Designing an antibody Fv against Nostoc ribonuclease 3

The target is the RNase III domain of Ribonuclease 3 1 from Nostoc sp. The site spans loops and neighboring helices, where aromatic and aliphatic side chains sit among charged ones, many of them basic.

Target sequence: MYKLLMFRDDKLLRRALTHRSYVNENPEEGEHNERLEFLGDAILNFLSGEYLYRSHPDRGEDELTRRRSALVDEKQLAKFAIEVGLDFKMRLGKGAIRDGGYQNPNLLSSTFEAVIGAYYLDNN

Starting Fv: VH: EVQLVQSGAEVKKPGSSVKVSCKASGGFPDNARISWVRQAPGQGLEWMGVILPISGTTNYAQKFQGRVTITADESTSTAYMELSSLRSEDTAVYYCARDLDRSGALGSWGQGTLVTVSS VL: NFMLTQPHSVSESPGKTVTISCTRSSGSSGLYHVQWYQQRPGSAPTTVIYEVSKRPSGVPDRFSGSIDSSSNSASLTISGLKTEDEADYYCQSHEPGSWYLVFGGGTKLTVL

Predicted starting complex, target first:
């Protein structure tokens, strides 16, 4: 259903889903998702800013900034992550799972950003 | 490949309880979820609830809330489903099933346990 | 919280193609991921399709799945129909983030 998870490079999607805790327990896995998260954060700020600018031409910068901050805050990104199914798909180490990692808003939001970063790279 | 092996058939009287076991061969499913699904004679599949064995987190179908308890023992790689206050309409085959590829799908199914509730 | 409706039975001849539908009742959200299970008499169900169109290892590619968002329905298609495909078929779905699984009522496939 969600095209965001339809990748040409499956290894890139796998990396985006892979949390540091998983790599700590499985060193052969390679790179975790934190660099992809960094890229995704920048992309989300750009796209949300562009959307708000175009959709609300009668609103001032201060209101646009508040709305952008709400769109990309941790709780909102965690909701998007659940909607696209990342709470099922995240690759977490066993300790992180026991600590409730699949329901952790921080891990969910970070993984969503990583998937955005990876999706951007897969389409360029 | 993970196999799920369930306990044998049971005959129960109305008002009693039943506890069905589900053992994961080759070890307990790591971070996978285990669901319980029943099927009354000649009828369809009915989801009862789920457990994440590593954390013990459960969720139950509203129909069974208050009568069903799903547990897991990580050390023996075994999940359990207990259904209390049995009545004749609880006669069914009870299946356990493990999620597939970190999805909302059920991949590996146990062989089923027939529970007959009769006087 | 929603219902999935399937035809009670379908039939088709060996070598032909059959399609089994699965329609979600109206609600706050559309049909999400859909799974399909095959159950032969006296046996446990087995998974033939998950996440709309994915096949588990060992399921032949003549089994395929699709979704039509406009009609809020999913389809299981079996091409090159074989007598061993005669079974009950169940669809299943869930809401995003929900652990609550909903099954369709099942479809009996007869291969004549």
């Amino acid at each position: 259903m969600y095209k965001l998870l339809m990748f040409r490079d499956d290894k890139l999607l796998r990396r985006a889903l892979t949390h540091r805790s998983y790599v700590n327990e499985n060193p052969e896995e390679g790179e975790h998702n934190e660099r992809l998260e960094f890229l995704g954060d920048a992309i989300l700020n750009f796209l949300s800013g562009e959307y708000l600018y175009r959709s609300h031409p009668d609103r001032g910068e201060d209101e646009l900034t508040r709305r952008r901050s709400a769109l990309v805050d941790e709780k909102q990104l965690a909701k998007f992550a659940i909607e696209v199914g990342l709470d099922f798909k995240m690759r977490l180490g066993k300790g992180a799972i026991r600590d409730g990692g699949y329901q952790n808003p921080n891990l969910l939001s970070s993984t969503f950003e990583a998937v955005i970063g990876a999706y951007y790279l897969d389409n360029n | 490949e993970v196999q799920l092996v369930q306990s044998g058939a049971e005959v129960k009287k109305p008002g009693s309880s039943v506890k069905v076991s589900c053992k994961a061969s080759g070890g307990f499913p790591d971070n996978a979820r285990i669901s319980w699904v029943r099927q009354a004679p000649g009828q369809g599949l009915e989801w009862m609830g789920v457990i994440l064995p590593i954390s013990g987190t459960t969720n139950y179908a509203q129909k069974f809330q208050g009568r069903v308890t799903i547990t897991a023992d990580e050390s023996t790689s075994t999940a359990y489903m207990e259904l209390s206050s049995l009545r004749s309409e609880d006669t069914a085959v009870y299946y356990c099933a493990r999620d597939l590829d970190r999805s909302g799908a059920l991949g590996s199914w146990g062989q089923g346990t027939l529970v007959t509730v009769s006087s | 919280n929603f219902m999935l409706t399937q035809p009670h039975s379908v039939s088709e001849s060996p070598g032909k193609t059959v399609t089994i539908s699965c329609t979600r009742s109206s609600g706050s959200s559309g049909l999400y991921h859909v799974q399909w299970y095959q159950q032969r008499p006296g046996s446990a169900p087995t998974t033939v399709i998950y996440e709309v169109s994915k096949r588990p290892s060992g399921v032949p590619d003549r089994f395929s799945g699709s979704i039509d968002s406009s009609s809020n329905s999913a389809s299981l298609t079996i091409s090159g129909l074989k007598t061993e495909d005669e079974a009950d078929y169940y669809c299943q779905s869930h809401e995003p983030g929900s652990w609550y699984l909903v099954f369709g009522g099942g479809t009996k496939l007869t291969v004549l």

H: and L: mark the binder's heavy and light chains, and residues without a prefix belong to the target. Numbering runs sequentially along each chain. Every structure is computed and every binding verdict comes from a predicted interface, so nothing here is measured. Each mutant is built on and compared with the parent, meaning the best design so far.

1. Once H:R102G and H:S103T are made in CDR-H3, the predicted interaction is undermined. In the parent, H:Arg102 rests against Lys89, close to the like-charged Arg91, and H:Ser103 grazes Phe88. The mutant cannot be placed reliably. Any relief from charge repulsion may be outweighed by lost packing and a floppier loop.

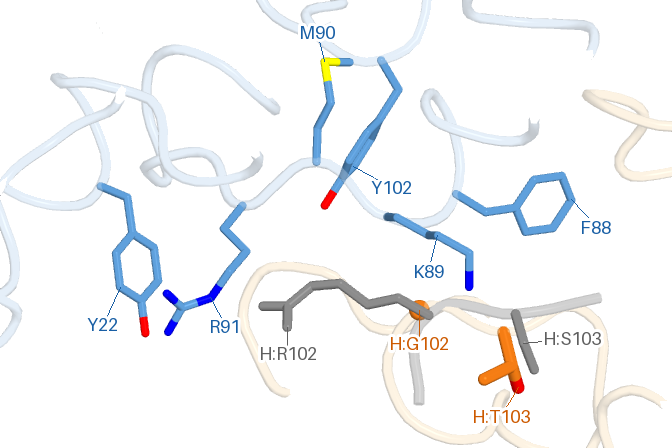
H:R102G and H:S103T near Phe88, Lys89 and Arg91, with old side chains gray, new ones orange and target residues blue. The close-ups each come from a single predicted structure, whose polar contacts are dashed; a bond that most other predictions lack is treated as absent in the text.

2. After H:S103T alone, the binder is predicted to bind far tighter, and this becomes the parent. Threonine still only grazes Phe88, but the H:Arg102 backbone now hydrogen-bonds to Lys89, H:Arg33 bonds to the Asp87 backbone, and L:Trp99 meets Tyr102. The branched side chain may steady CDR-H3. This also points to the glycine as mutant 1's problem.

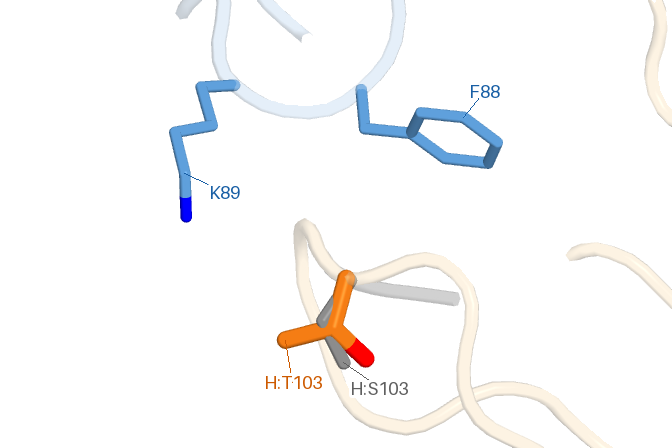
H:S103T beside Phe88 and Lys89.

3. Bottom line on H:R33F with L:P96R: much poorer predicted binding. In CDR-H1, phenylalanine cannot reproduce the H:Arg33 hydrogen bond to Asp87. In CDR-L3, L:Pro96 only brushes Ile82 but may stiffen its loop. With no trustworthy pose, I can't separate the two effects.

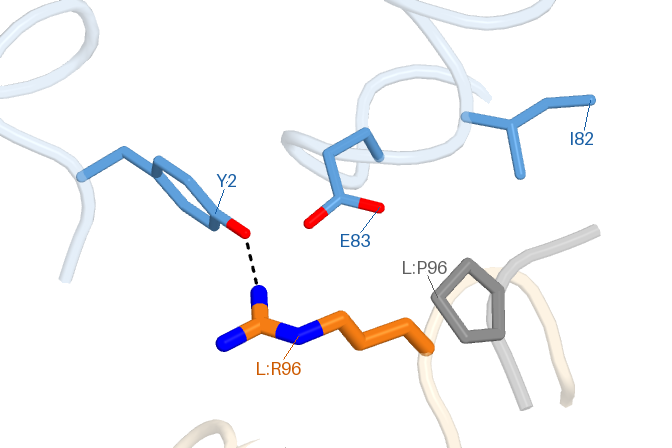
L:P96R with Tyr2, Ile82 and Glu83.

4. If I had to sum up the prediction for H:R33W plus H:R102G, it'd be far worse. The parent's H:Arg33 engages Asp87 and Phe88, while H:Arg102 lies against Lys89 and Arg91 and hydrogen-bonds to the Met90 backbone. The mutant's placement is uncertain, but losing both long hydrogen-bond donors is a plausible cause.

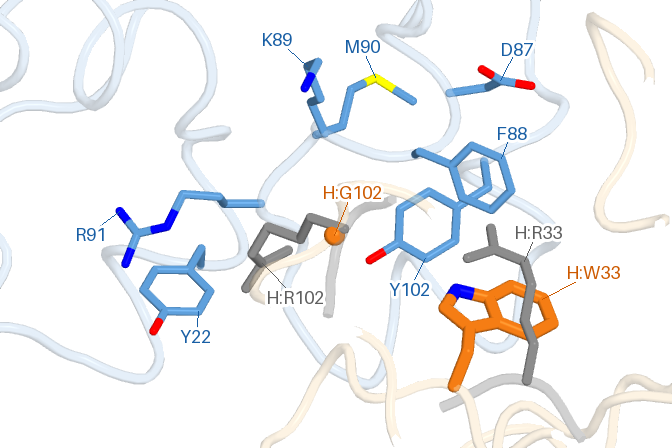
H:R33W and H:R102G near Asp87, Phe88, Lys89 and Arg91.

5. The H:R102Q, H:T103L mutant shows much poorer computed binding and no dependable pose. Glutamine is polar but shorter than arginine, so it may not span the stretch from Lys89 to Arg91. Leucine lacks threonine's hydroxyl and branches farther from the backbone, which could reshape the loop beside Phe88.

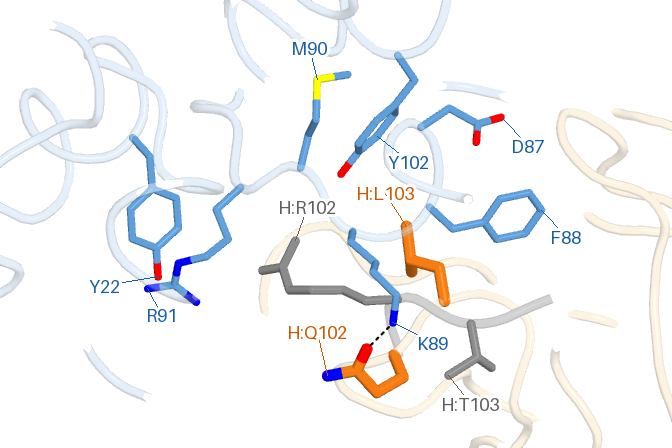
H:R102Q and H:T103L near Phe88, Lys89, Met90 and Arg91.

6. Once H:N31V and L:Y32S are made, the modelled interaction is badly undermined. In CDR-H1, valine sits more snugly on Ile97 than asparagine does, but in CDR-L1, serine gives up most of tyrosine's contact with Tyr2. H:Asp30 also loses its packing on Lys94, and H:Arg33 its bond to Asp87. Either swap could be responsible.

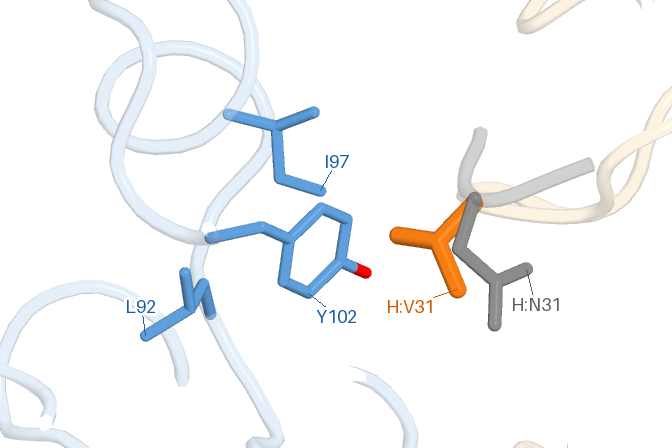
H:N31V with Leu92, Ile97 and Tyr102.

7. After H:R102G and H:T103S, the binder is expected to bind far more loosely. Glycine only skims Phe88 and Lys89, replacing arginine's packing and hydrogen bonds, and serine makes no consistent contact. The H:Arg33 bond to Asp87 and the L:Trp99 contact with Tyr102 disappear. A new bond from L:Tyr32 to the Glu83 backbone apparently cannot compensate.

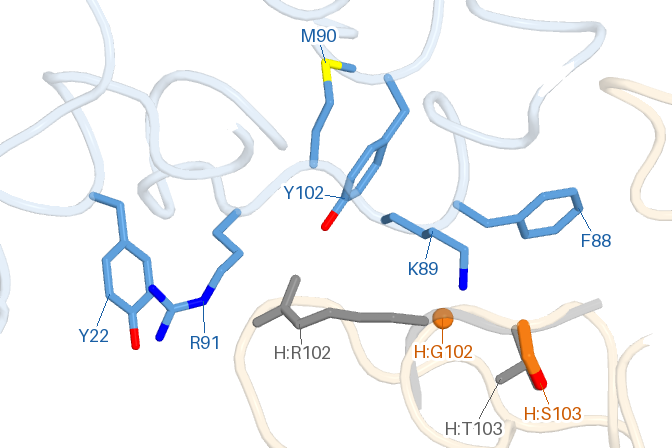
H:R102G and H:T103S near Phe88, Lys89 and Met90.

8. Bottom line on L:E51R with L:K54Q: much poorer predicted binding. In the parent's CDR-L2, L:Glu51 forms a salt bridge with Lys89 and L:Lys54 leans on Met1. The mutant has no reliable pose. I suspect the charge reversal facing Lys89, though neither swap is tested alone.

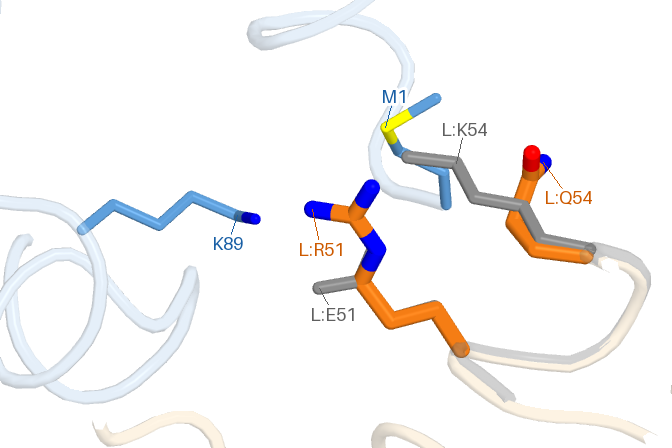
L:E51R and L:K54Q laid onto the parent's pose, with Met1 and Lys89.

9. If I had to sum up the prediction for H:I54L plus H:G104M in a word, it'd be better. Leucine in CDR-H2 keeps Lys94 and Ile97 and also reaches Arg98. Methionine in CDR-H3 lays a flexible, nonpolar side chain against Phe88, which glycine hardly reaches. H:Arg33 and L:Trp99 ease off that ring, and H:Arg33 loses its Asp87 bond. Both swaps carry forward.

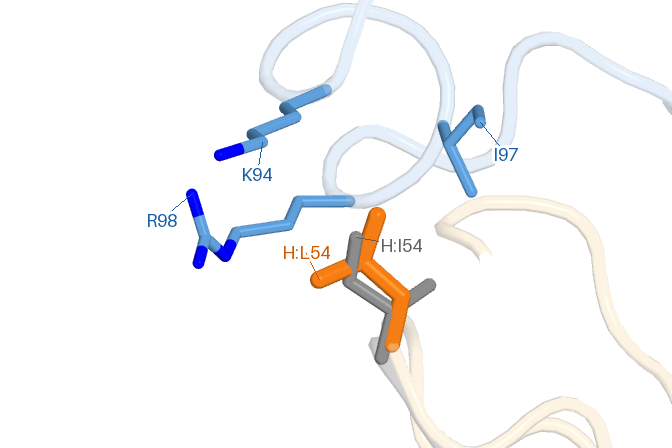
H:I54L with Lys94, Ile97 and Arg98.

10. The H:M104G mutant shows poorer predicted binding. Returning to glycine leaves only a glancing contact with Phe88. Because H:Leu54 stays, this isolates methionine's contribution, which probably comes from covering the aromatic ring. The parent keeps H:Met104.

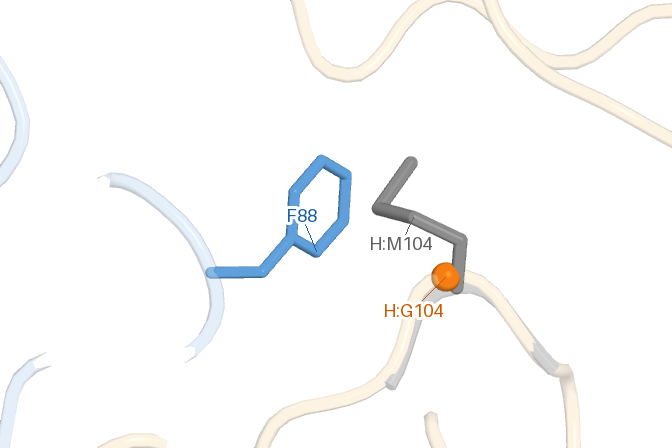
H:M104G beside Phe88.

11. Once H:S55G and L:Y32H are made, the computed interaction is strengthened, and both join the parent. The local contacts don't explain it: glycine in CDR-H2 has less contact with Arg98, and histidine sits on Tyr2 as tyrosine does. The gain may lie elsewhere, as L:His33 now hydrogen-bonds to the Glu83 backbone and L:Trp99 reaches Gln103.

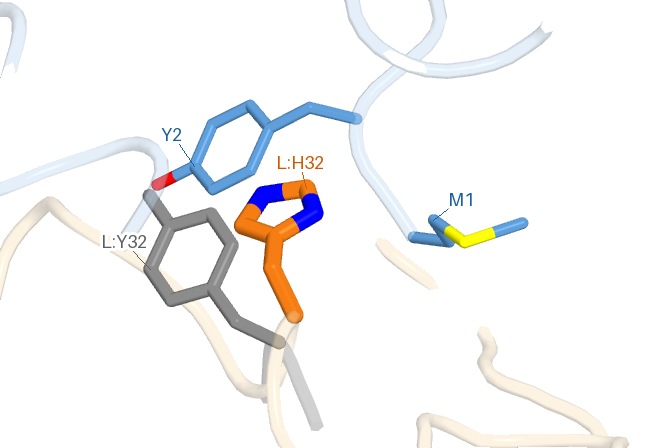
L:Y32H with Met1 and Tyr2.

12. After H:R33S and H:L52I, the binder is predicted to bind far more loosely. Both new side chains meet Phe88, and isoleucine in CDR-H2 keeps Tyr102 but lets go of Ile97. The pose shifts, taking H:Asp30 from Lys94 to Tyr22, breaking the H:Arg102 backbone bond to Lys89 and pulling L:His32 off Tyr2. The new contacts seem a poor trade for the old ones.

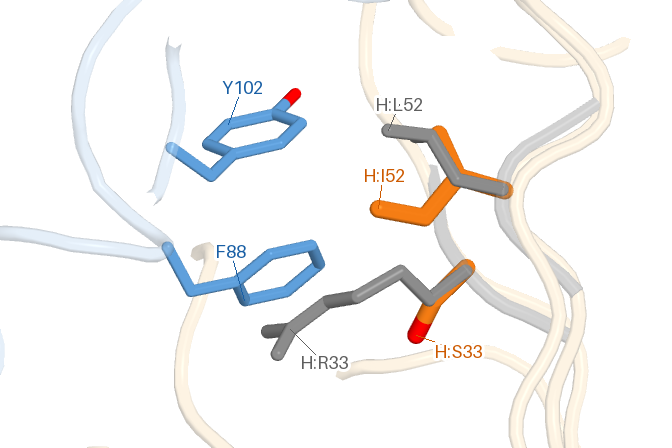
H:R33S and H:L52I near Phe88 and Tyr102, with the parent laid onto the new pose.

13. Bottom line on H:T103N: poorer modelled binding. Either residue only brushes Phe88, yet with asparagine the H:Arg102 backbone bond to Lys89 goes, as do the L:His33 contacts with Glu83 and Phe88. Like the serine comparison, this suggests that threonine's shape positions other residues and that polarity alone isn't enough.

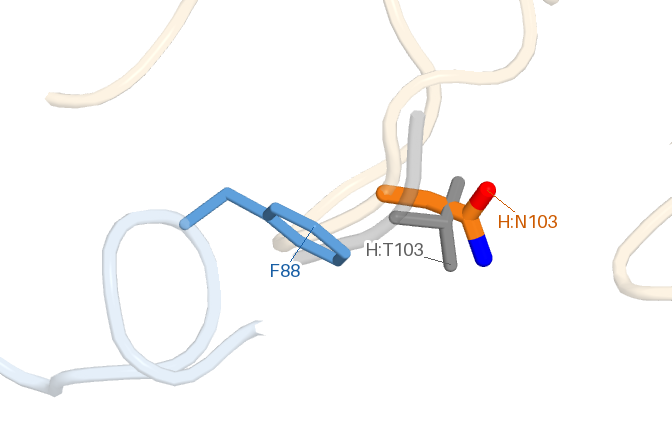
H:T103N beside Phe88.

14. If I had to sum up the prediction for H:R33Y in a word, it'd be worse. Arginine only grazes Phe88 in this parent, whereas tyrosine settles against Tyr102. However, L:His33 comes off Phe88 and L:Trp99 off Gln103, so the rigid ring may disturb the light chain's fit.

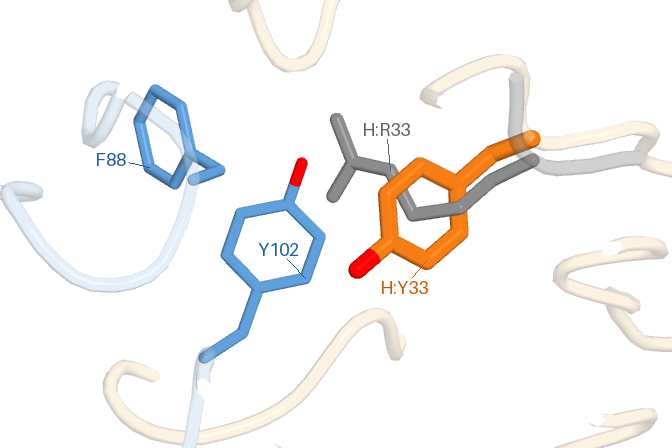
H:R33Y with Phe88 and Tyr102.

15. The H:R102G, L:H32G mutant shows poorer computed binding. H:Gly102 keeps the backbone bond to Lys89 but loses the packing against Lys89 and Arg91. L:Gly32 hardly reaches Tyr2, and neighboring L:His33 loses its hold on Glu83 and Phe88. Lost side-chain surface at either position could explain the drop.

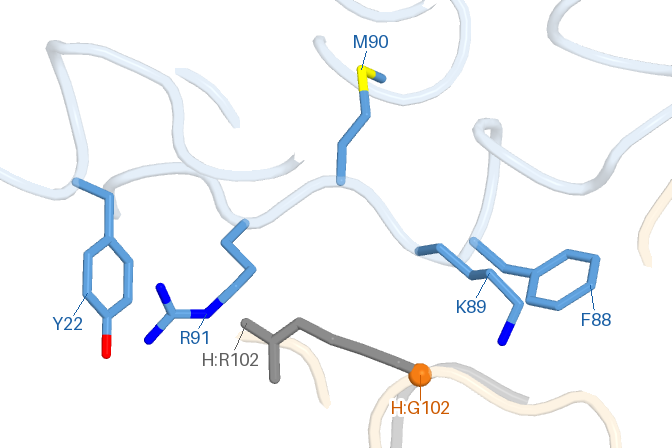
H:R102G near Lys89, Met90 and Arg91.

16. Once H:L54Q and L:W99N are made, the predicted interaction is severely undermined, and the pose is unresolved. In the parent, H:Leu54 covers Lys94 and Ile97, while L:Trp99 in CDR-L3 hydrogen-bonds to Asp87 and lies against Tyr102 and Gln103. Polar amides are probably poor substitutes for those nonpolar surfaces.

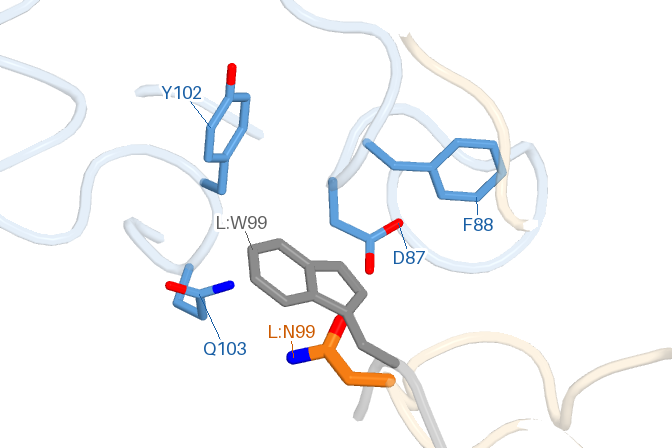
L:W99N laid onto the parent's pose, with Asp87, Phe88, Tyr102 and Gln103.

17. After H:D30Y and H:N31S in CDR-H1, the binder is expected to bind far more loosely. The parent's H:Asp30 sits against Lys94, and H:Asn31 lightly touches Ile97 and Tyr102. Removing an acid beside a lysine may be the cost, but without a credible pose or single swaps, that remains a guess.

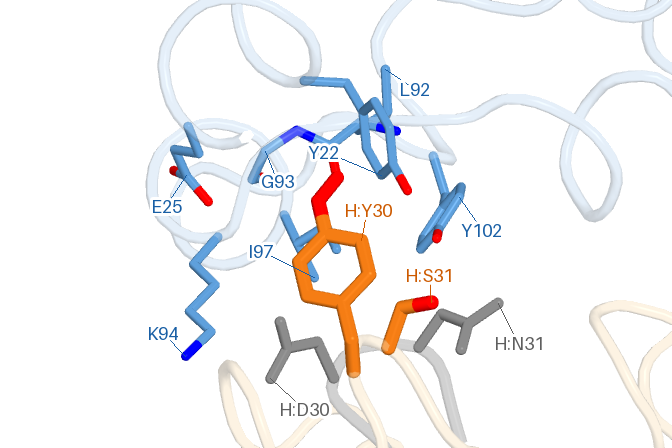
H:D30Y and H:N31S near Lys94, Ile97 and Tyr102.

The best design overall is mutant 11, carrying H:I54L, H:S55G, H:S103T, H:G104M and L:Y32H. It is predicted to bind far better than the start, and its interface is modelled with confidence.

Final Fv: VH: EVQLVQSGAEVKKPGSSVKVSCKASGGFPDNARISWVRQAPGQGLEWMGVILPLGGTTNYAQKFQGRVTITADESTSTAYMELSSLRSEDTAVYYCARDLDRTMALGSWGQGTLVTVSS VL: NFMLTQPHSVSESPGKTVTISCTRSSGSSGLHHVQWYQQRPGSAPTTVIYEVSKRPSGVPDRFSGSIDSSSNSASLTISGLKTEDEADYYCQSHEPGSWYLVFGGGTKLTVL

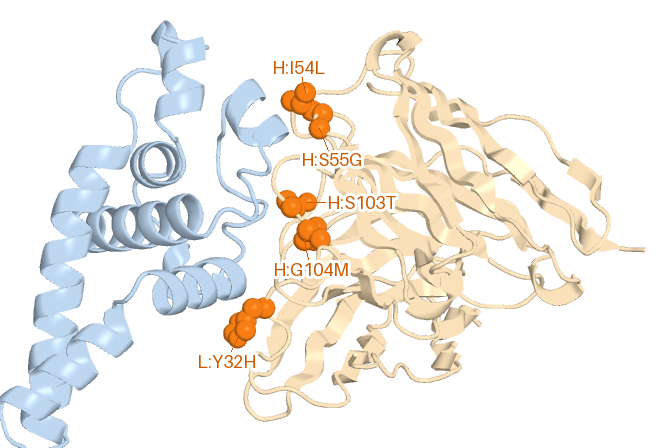
The final complex, with the target pale blue, the binder pale orange and side chains that differ from the start as orange spheres.

Against this target, the predictions favor a CDR-H3 with a long arginine at H:102 along Lys89 and Arg91, despite the like charges, threonine at H:103, apparently for loop shape, and nonpolar methionine at H:104 on Phe88. L:His33 and L:His94 also flank that ring.

Around this center, where the evidence comes from paired swaps, they favor leucines at H:52 and H:54 over Ile97, an aromatic ring at L:32 against Tyr2, and tryptophan at L:99 spanning Asp87, Tyr102 and Gln103. Acids at H:30 and L:51 complement Lys94 and Lys89.

They argue against trimming H:102 or H:104 to glycine, placing aromatics at H:33, reversing the charge at L:51, and gaining a local contact at the expense of the surrounding fit.